Editing a minibinder against an Asgard cyclophilin-like protein

The target is a cyclophilin TM1367-like domain-containing protein from the Asgard group.

Target sequence: MVVKLENAKIESMEETETKNLRLLEISSREGEAKLTLELPEVLCETLDSEEPVDVHISPRETKRGSQSSIYAKGTIFKMKGNEDLRVVGSIGGLRMVISIKGASSTERRSFESEEFYIAIS

Starting binder sequence: MKKEKLLYTETIEAENEEELIKKLKEKYGNIELIKPSEIYSKKKGGEPLIKILKLRLNGKILLDVIVLIETTKDGKVKANINVREPIEEEED

Predicted complex (target, then binder):
Amino acid sequence: MVVKLENAKIESMEETETKNLRLLEISSREGEAKLTLELPEVLCETLDSEEPVDVHISPRETKRGSQSSIYAKGTIFKMKGNEDLRVVGSIGGLRMVISIKGASSTERRSFESEEFYIAIS
Amino acid sequence: MKKEKLLYTETIEAENEEELIKKLKEKYGNIELIKPSEIYSKKKGGEPLIKILKLRLNGKILLDVIVLIETTKDGKVKANINVREPIEEEED
């Protein structure tokens, strides 16, 4: 089970009030999924906002994660909706929000675990 | 997504993580460390690049305290401490 946003677009990497953190916004190619993630500035430097990225979110560790530009484990706090799914979680206190329009049953089940692993490459 | 409000920030350097924790206790008093979260990056090698600690101060007051710990090239640790106002849920 995995949620994939492949060839996704980085819409913005905006400064936040929190020093050394950026707010990263990523949208899927067709716009059906949107990811918002707080990310340390030093890690944002590993990404090129002009280039597409692949985002994989899984309830389990993957070997793909160790080969990614960014790999982290987080916790899911809230899941709302069915086909218009909204999920809120965090990575050690850094906010993660993903919204998916027309979410599949596989996508919905991927967030039923209390934990998630996110890889961005 | 609503951005969390920053109340206080600072940077602390230490020779290692053990010394960093000692400095945090000296400065902030009774702290409780919550198990760290780690973020990895291929471009920075195989070890975790960023550790995130959450702190509970004085056992009774829970603030959203995020400590971003980075290991510098000379083997020391650099920590950025951010104390944020808790925000429970994003609004509709």

All structures and binding outcomes here are computed predictions, with no measured affinities behind them.

What happens when the starting binder takes M1Q and R84Y? Predicted affinity decreases. Originally, loop residue M1 rests against target L23, T36 and R95, while R84, on strand 5, forms a salt bridge with target E38 and hydrogen bonds with target T18 and G93. The variant cannot be placed reliably. Tyrosine cannot replace that salt bridge, although either edit could be responsible.

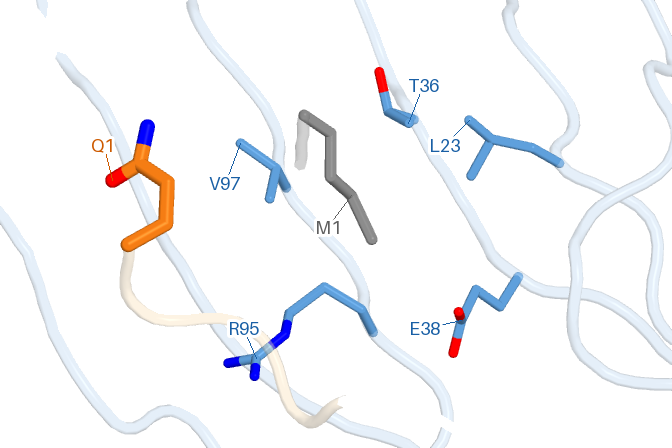
M1Q near target L23, T36, E38, R95 and V97, with the variant overlaid on the earlier pose, the old side chain gray, the new one orange and target residues blue. These views use one predicted model apiece and draw its polar contacts as dashes; a bond that most other predictions lack is treated as absent in the text.

How do I50L and K54M, both on strand 3, fare? They are expected to hurt, and the binding geometry becomes uncertain. Binder I50 normally meets a hydrophobic patch of target P40, V42 and L43, and binder K54 lies against target G92. Leucine's different branching or the missing lysine charge may matter.

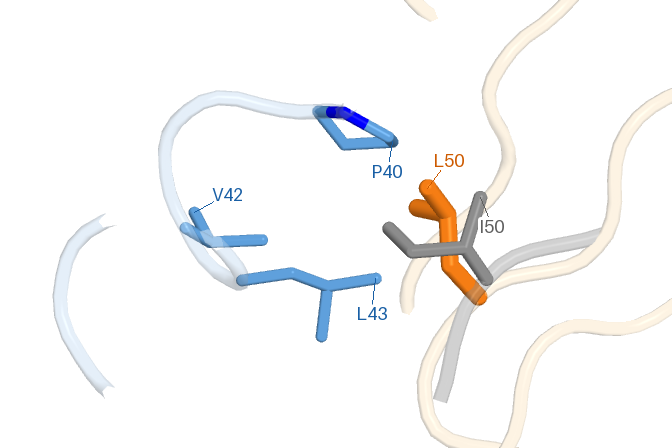
I50L beside target P40, V42 and L43.

What about S37D on strand 2 with I66M on strand 4? This variant is predicted to bind worse. In the starting design, S37 touches target I91 and hydrogen bonds to the target G92 backbone, while I66 covers target G93 and L94. Aspartate lacks serine's hydroxyl donor, but no dependable model of the variant shows whether that matters.

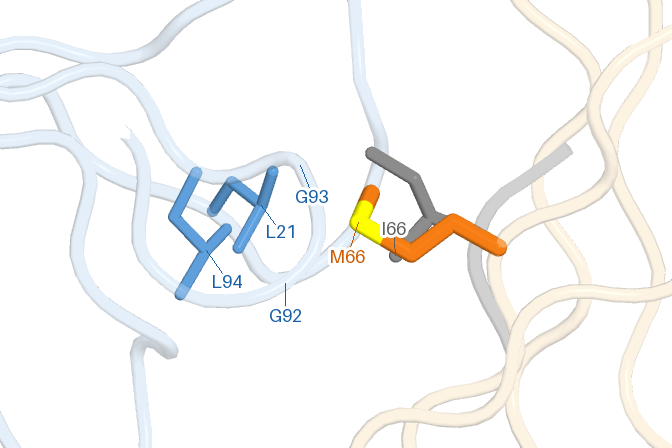
I66M with target L21, G92, G93 and L94.

Does shortening two acidic side chains in the binder's tail, E89D and E90D, make a difference? Predicted affinity is about the same, so the starting design remains the running best. E89 has no consistent partner, and E90 only grazes target R86. The aspartates merely brush target K78, K80 and R95, suggesting that these positions contribute little either way.

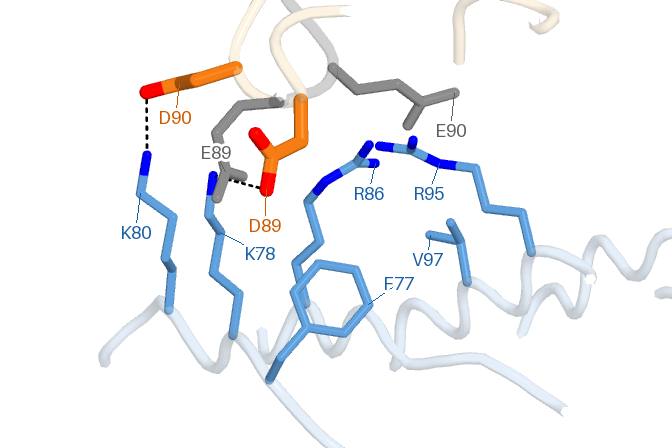
E89D and E90D with target F77, K78, K80, R86, R95 and V97.

What follows from removing two negative charges through E38Q and E70A? The pair is computed to be unfavorable. Binder E38, on strand 2, only skims target Y71, A72 and K73, and binder E70, on strand 4, hardly reaches target V42. These faint contacts do not explain the result, and the variant's placement is unresolved.

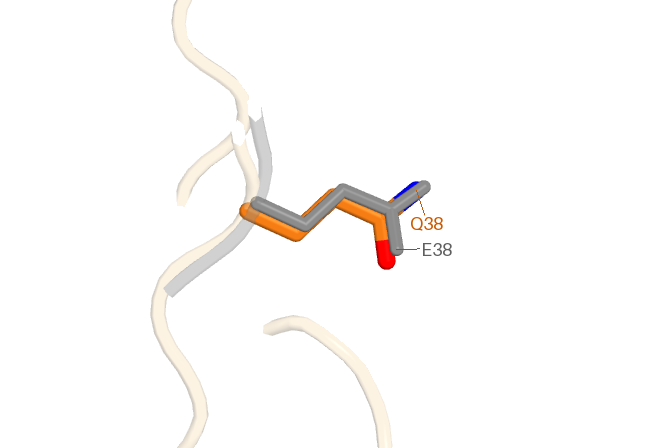
E38Q, with no target residue close enough to be drawn.

Suppose the binder takes E4K in its opening loop and S37E on strand 2: what then? Predicted binding is essentially unchanged. Position 4 gives up a salt bridge with target R95. E37 lies against target I91 and G92 without serine's hydrogen bond, and binder I66 loses target L94. Neither polar contact appears indispensable here, though the edits could offset each other. They are not kept.

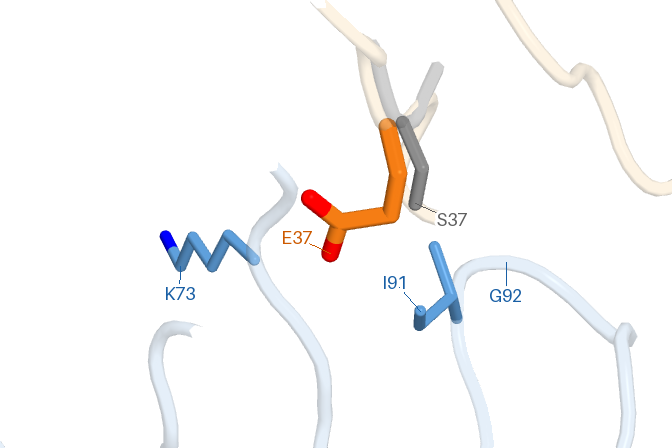
S37E next to target K73, I91 and G92.

How does the interface respond to K42E and I50V? Predicted affinity holds roughly steady, and the running best stays. Loop position 42 still touches target Q67 and bonds backbone to backbone with target S68, an interaction that needs no particular charge. The smaller V50 keeps target P40 and L43 but lets go of V42. Some packing by binder Y40 and I66 also disappears, at no evident net cost.

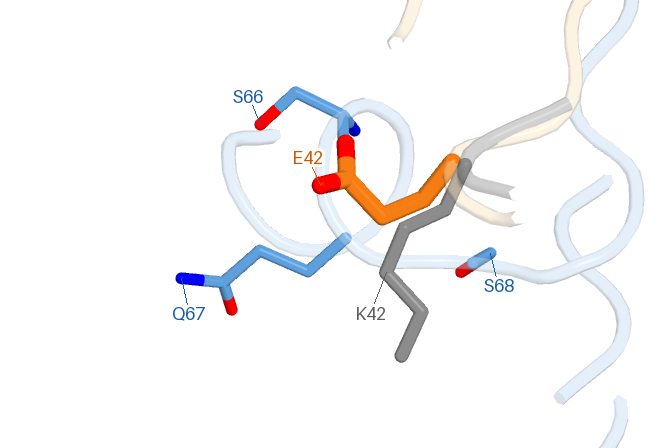
K42E alongside target S66, Q67 and S68.

What do two glutamines, L6Q and N82Q, bring? Predicted affinity is lower, with no trustworthy bound arrangement. Beforehand, loop residue L6 leans on target E17 and T18 and hydrogen bonds to E17 through its backbone, while N82 on strand 5 also meets target T18. A more polar residue at 6 or a longer one at 82 may upset this shared site.

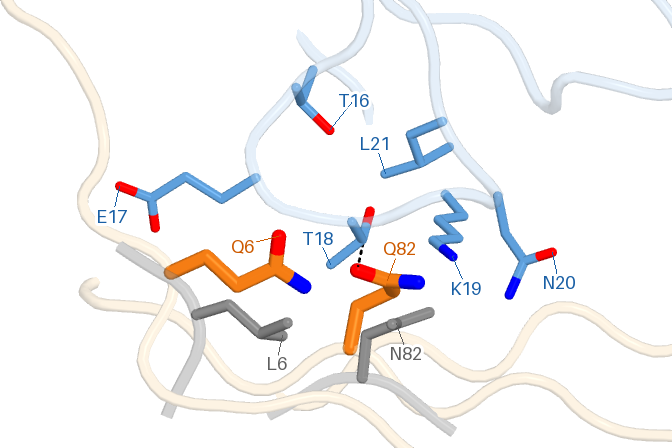
L6Q and N82Q along target residues T16 through L21.

Where do Y40L and L68S take the design? Predicted affinity decreases sharply. Binder Y40 pairs its strand 2 backbone with target Y71 and also packs against that residue, while binder L68 on strand 4 contacts target L21. The variant has no reliable pose. Losing an aromatic ring and a hydrophobic side chain together plausibly removes too much packing, but their shares cannot be separated.

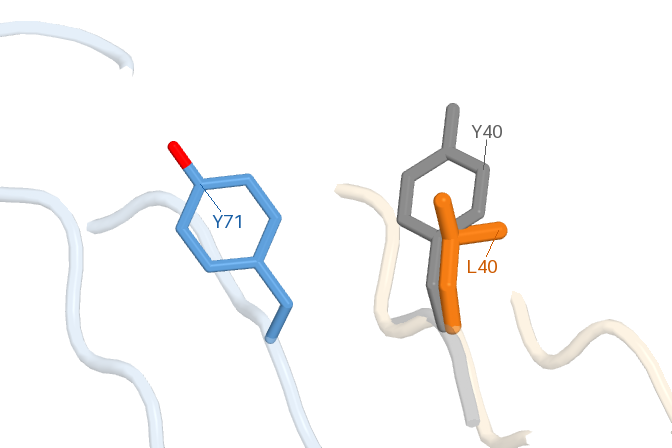
Y40L beside target Y71.

What is the effect of P36Q on strand 2 and I52V on strand 3? The variant is predicted to bind far better and becomes the running best. Q36 just reaches target G92, where proline had no steady contact, and V52 keeps target G92 and L94 while releasing I91. Nearby, binder K35 gains packing against target G92, and binder K54 gains a backbone hydrogen bond with it. Binder S37 moves its hydrogen bond to the target K73 backbone, while binder I66 and R84 each lose a contact. Removing proline's constraint or trimming position 52 may let the strands settle more closely.

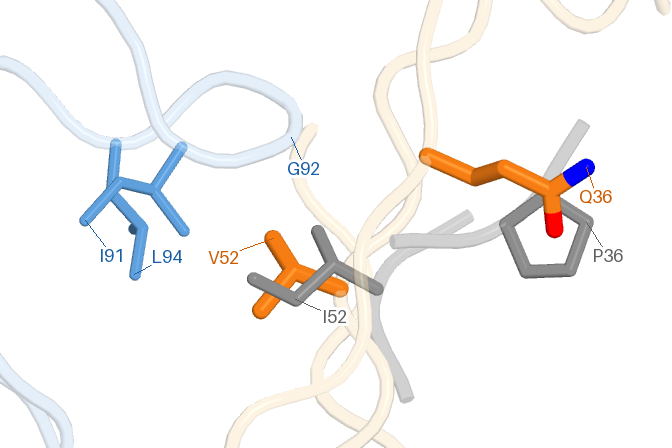
I52V and P36Q around target I91, G92 and L94.

With those edits in place, how do S37P and L49M perform? Predicted affinity is much lower, and the complex cannot be modelled with confidence. Proline has neither a hydroxyl nor a backbone NH to donate to target K73, and it may distort strand 2. Replacing L49 on strand 3 could also disturb its fit against target V42 and L43.

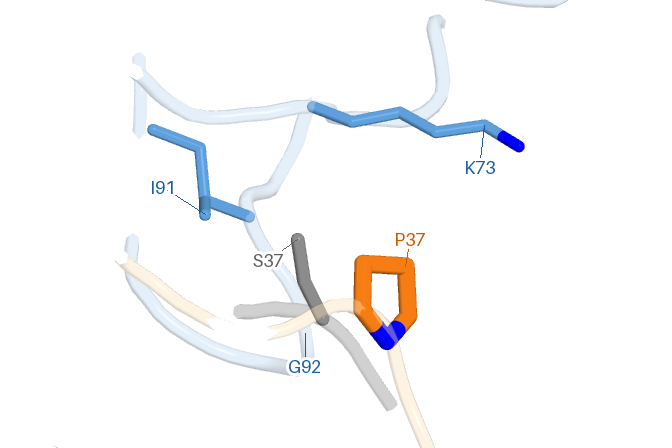
S37P with target K73, I91 and G92.

What comes of I66N and L68W, both on strand 4? Together they are expected to hurt. N66 still lies on target G93. W68 extends beyond leucine's partner, target L21, to T18, N20, P40 and L94, and binder K35 gains a hydrogen bond to target T75. However, binder L6 and K54 lose backbone hydrogen bonds, and binder I39 leaves target P40. The bulky ring may gain its contacts by displacing others.

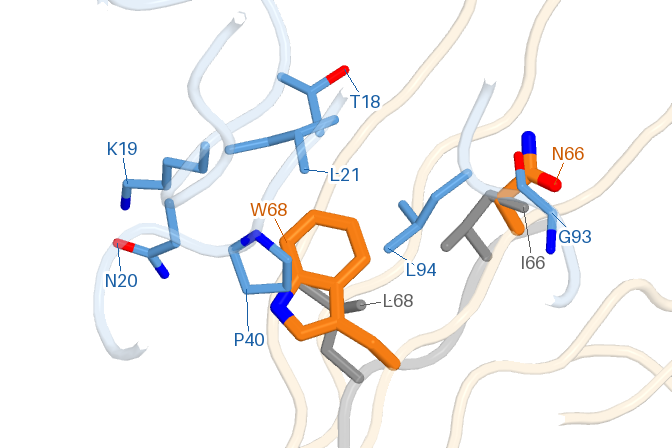
L68W and I66N among target T18, K19, N20, L21, P40, G93 and L94.

Do K35L on strand 2 and N80S on strand 5 shift the balance? They are computed to be about neutral and are not carried forward. L35 loses lysine's contact with target G92, while S80 preserves a hydrogen bond to target N20, as a small polar residue can. Binder Q36, I66 and E70 gain packing as K54 loses its backbone bond, so the changes may cancel.

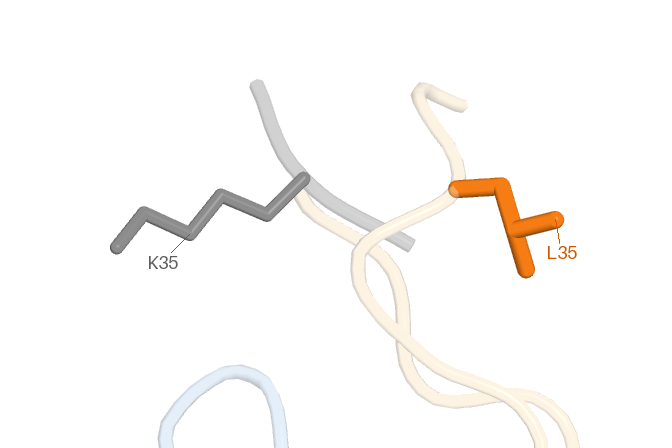
K35L, with the old binder overlaid on the new pose and no target residue near enough to draw.

What about two charge reversals, E4R and K35E? Predicted affinity increases, making this the running best. Where K35 only rested on target G92, E35 hydrogen bonds to target S90 and the G92 backbone and packs against both, consistent with a site that suits an acceptor. R4 removes an acid from near target E38, but loses a hydrogen bond to target T16 and approaches the like-charged target R95. Position 35 offers the clearer explanation, although neither edit is tested alone.

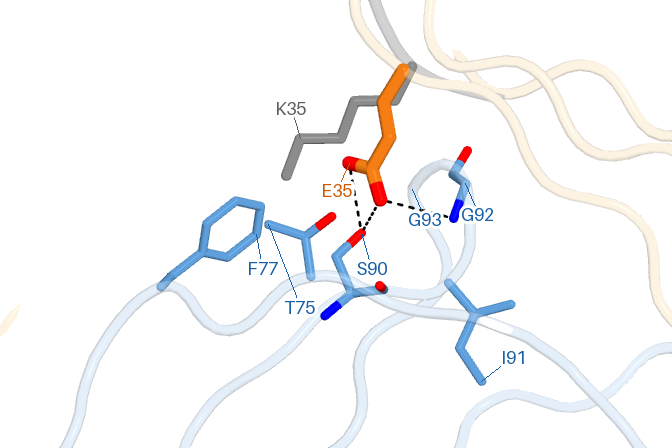
K35E with target T75, F77, S90, I91, G92 and G93.

How does the design fare with L68Y and, in the tail, I87D? It is predicted to bind worse. D87 keeps isoleucine's contact with target R95 and adds a salt bridge, and both ends of the binder gain other contacts. Yet Y68 gives up target L21 and only grazes target P40, which binder I39 again loses. The echo of L68W suggests that large rings fit poorly at 68, though both come paired with another edit.

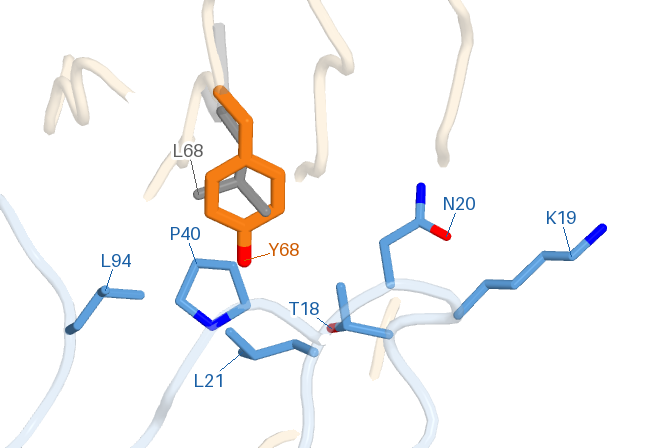
L68Y near target T18, K19, N20, L21, P40 and L94.

What do the beta-branched replacements L49V and N80T do? They are computed to be favorable, and both join the running best. V49 retains leucine's partners, target V42 and L43. N80 by now only brushes target K19 and N20, whereas T80 packs against the first and hydrogen bonds to the second. Binder N82 gains a bond to the target K19 backbone, and binder L68 and M1 add packing. Valine and threonine both suit strands, so either may help steady the binding surface.

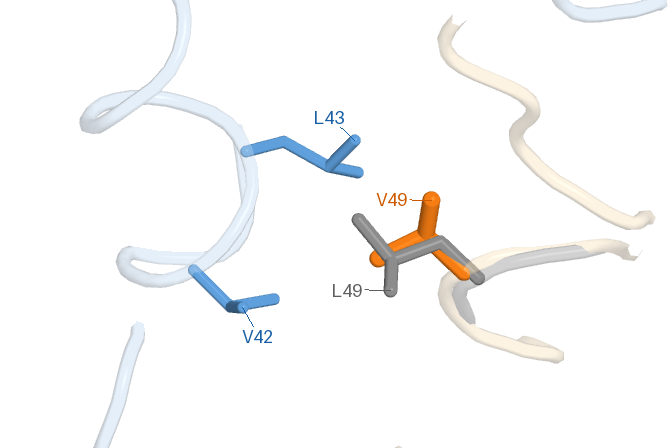
L49V beside target V42 and L43.

Do the loop edits K42N and E89Q change anything? Predicted affinity stays about level, and neither is kept. N42 preserves the backbone pairing with target S68, adding packing there and a hydrogen bond to the target Q67 backbone. Q89 loses only glancing contacts with target K78 and R95. As with K42E, the backbone at 42 seems to matter more than the side chain.

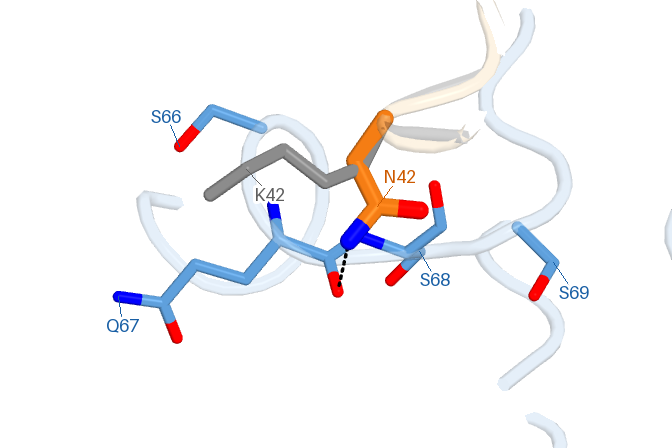
K42N with target S66, Q67, S68 and S69.

The best design overall carries E4R, K35E, P36Q, L49V, I52V and N80T. Its interface is modelled confidently, and it is predicted to bind far better than the starting binder.

Final binder sequence: MKKRKLLYTETIEAENEEELIKKLKEKYGNIELIEQSEIYSKKKGGEPVIKVLKLRLNGKILLDVIVLIETTKDGKVKATINVREPIEEEED

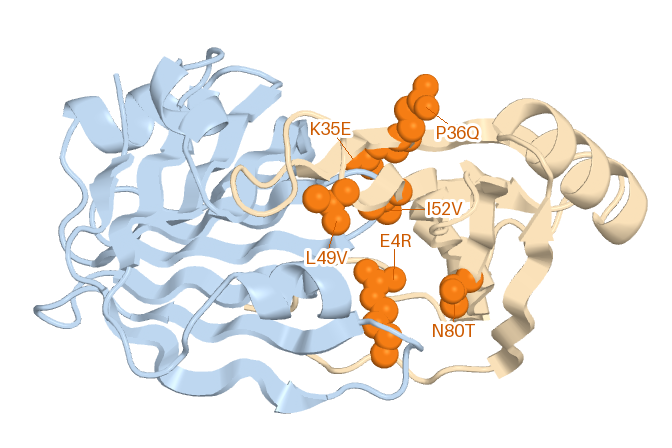
The whole final complex, with the target pale blue, the binder pale orange and side chains that differ from the start shown as orange spheres.

For this target, the predictions favor backbone hydrogen bonding supported by compact hydrophobic side chains. Binder positions 40, 42 and 54 pair with the backbones of target Y71, S68 and G92. Binder I39, V49 and I50 cover the patch around target P40, V42 and L43, while V52 meets target G92 and L94. Around these, the favored polar residues are an acceptor such as E35 for target S90, a small donor such as S37 for the target K73 backbone, T80 and N82 for target K19 and N20, and a positive R84 opposite target E38. Binder positions 42, 89 and 90 appear tolerant of change.

Because the edits come in pairs, warnings about single positions remain inferences. Within that limit, the predictions favor avoiding proline at binder positions 36 and 37, retaining L6 and Y40, and keeping a medium aliphatic side chain at 68 in preference to serine or a large aromatic ring.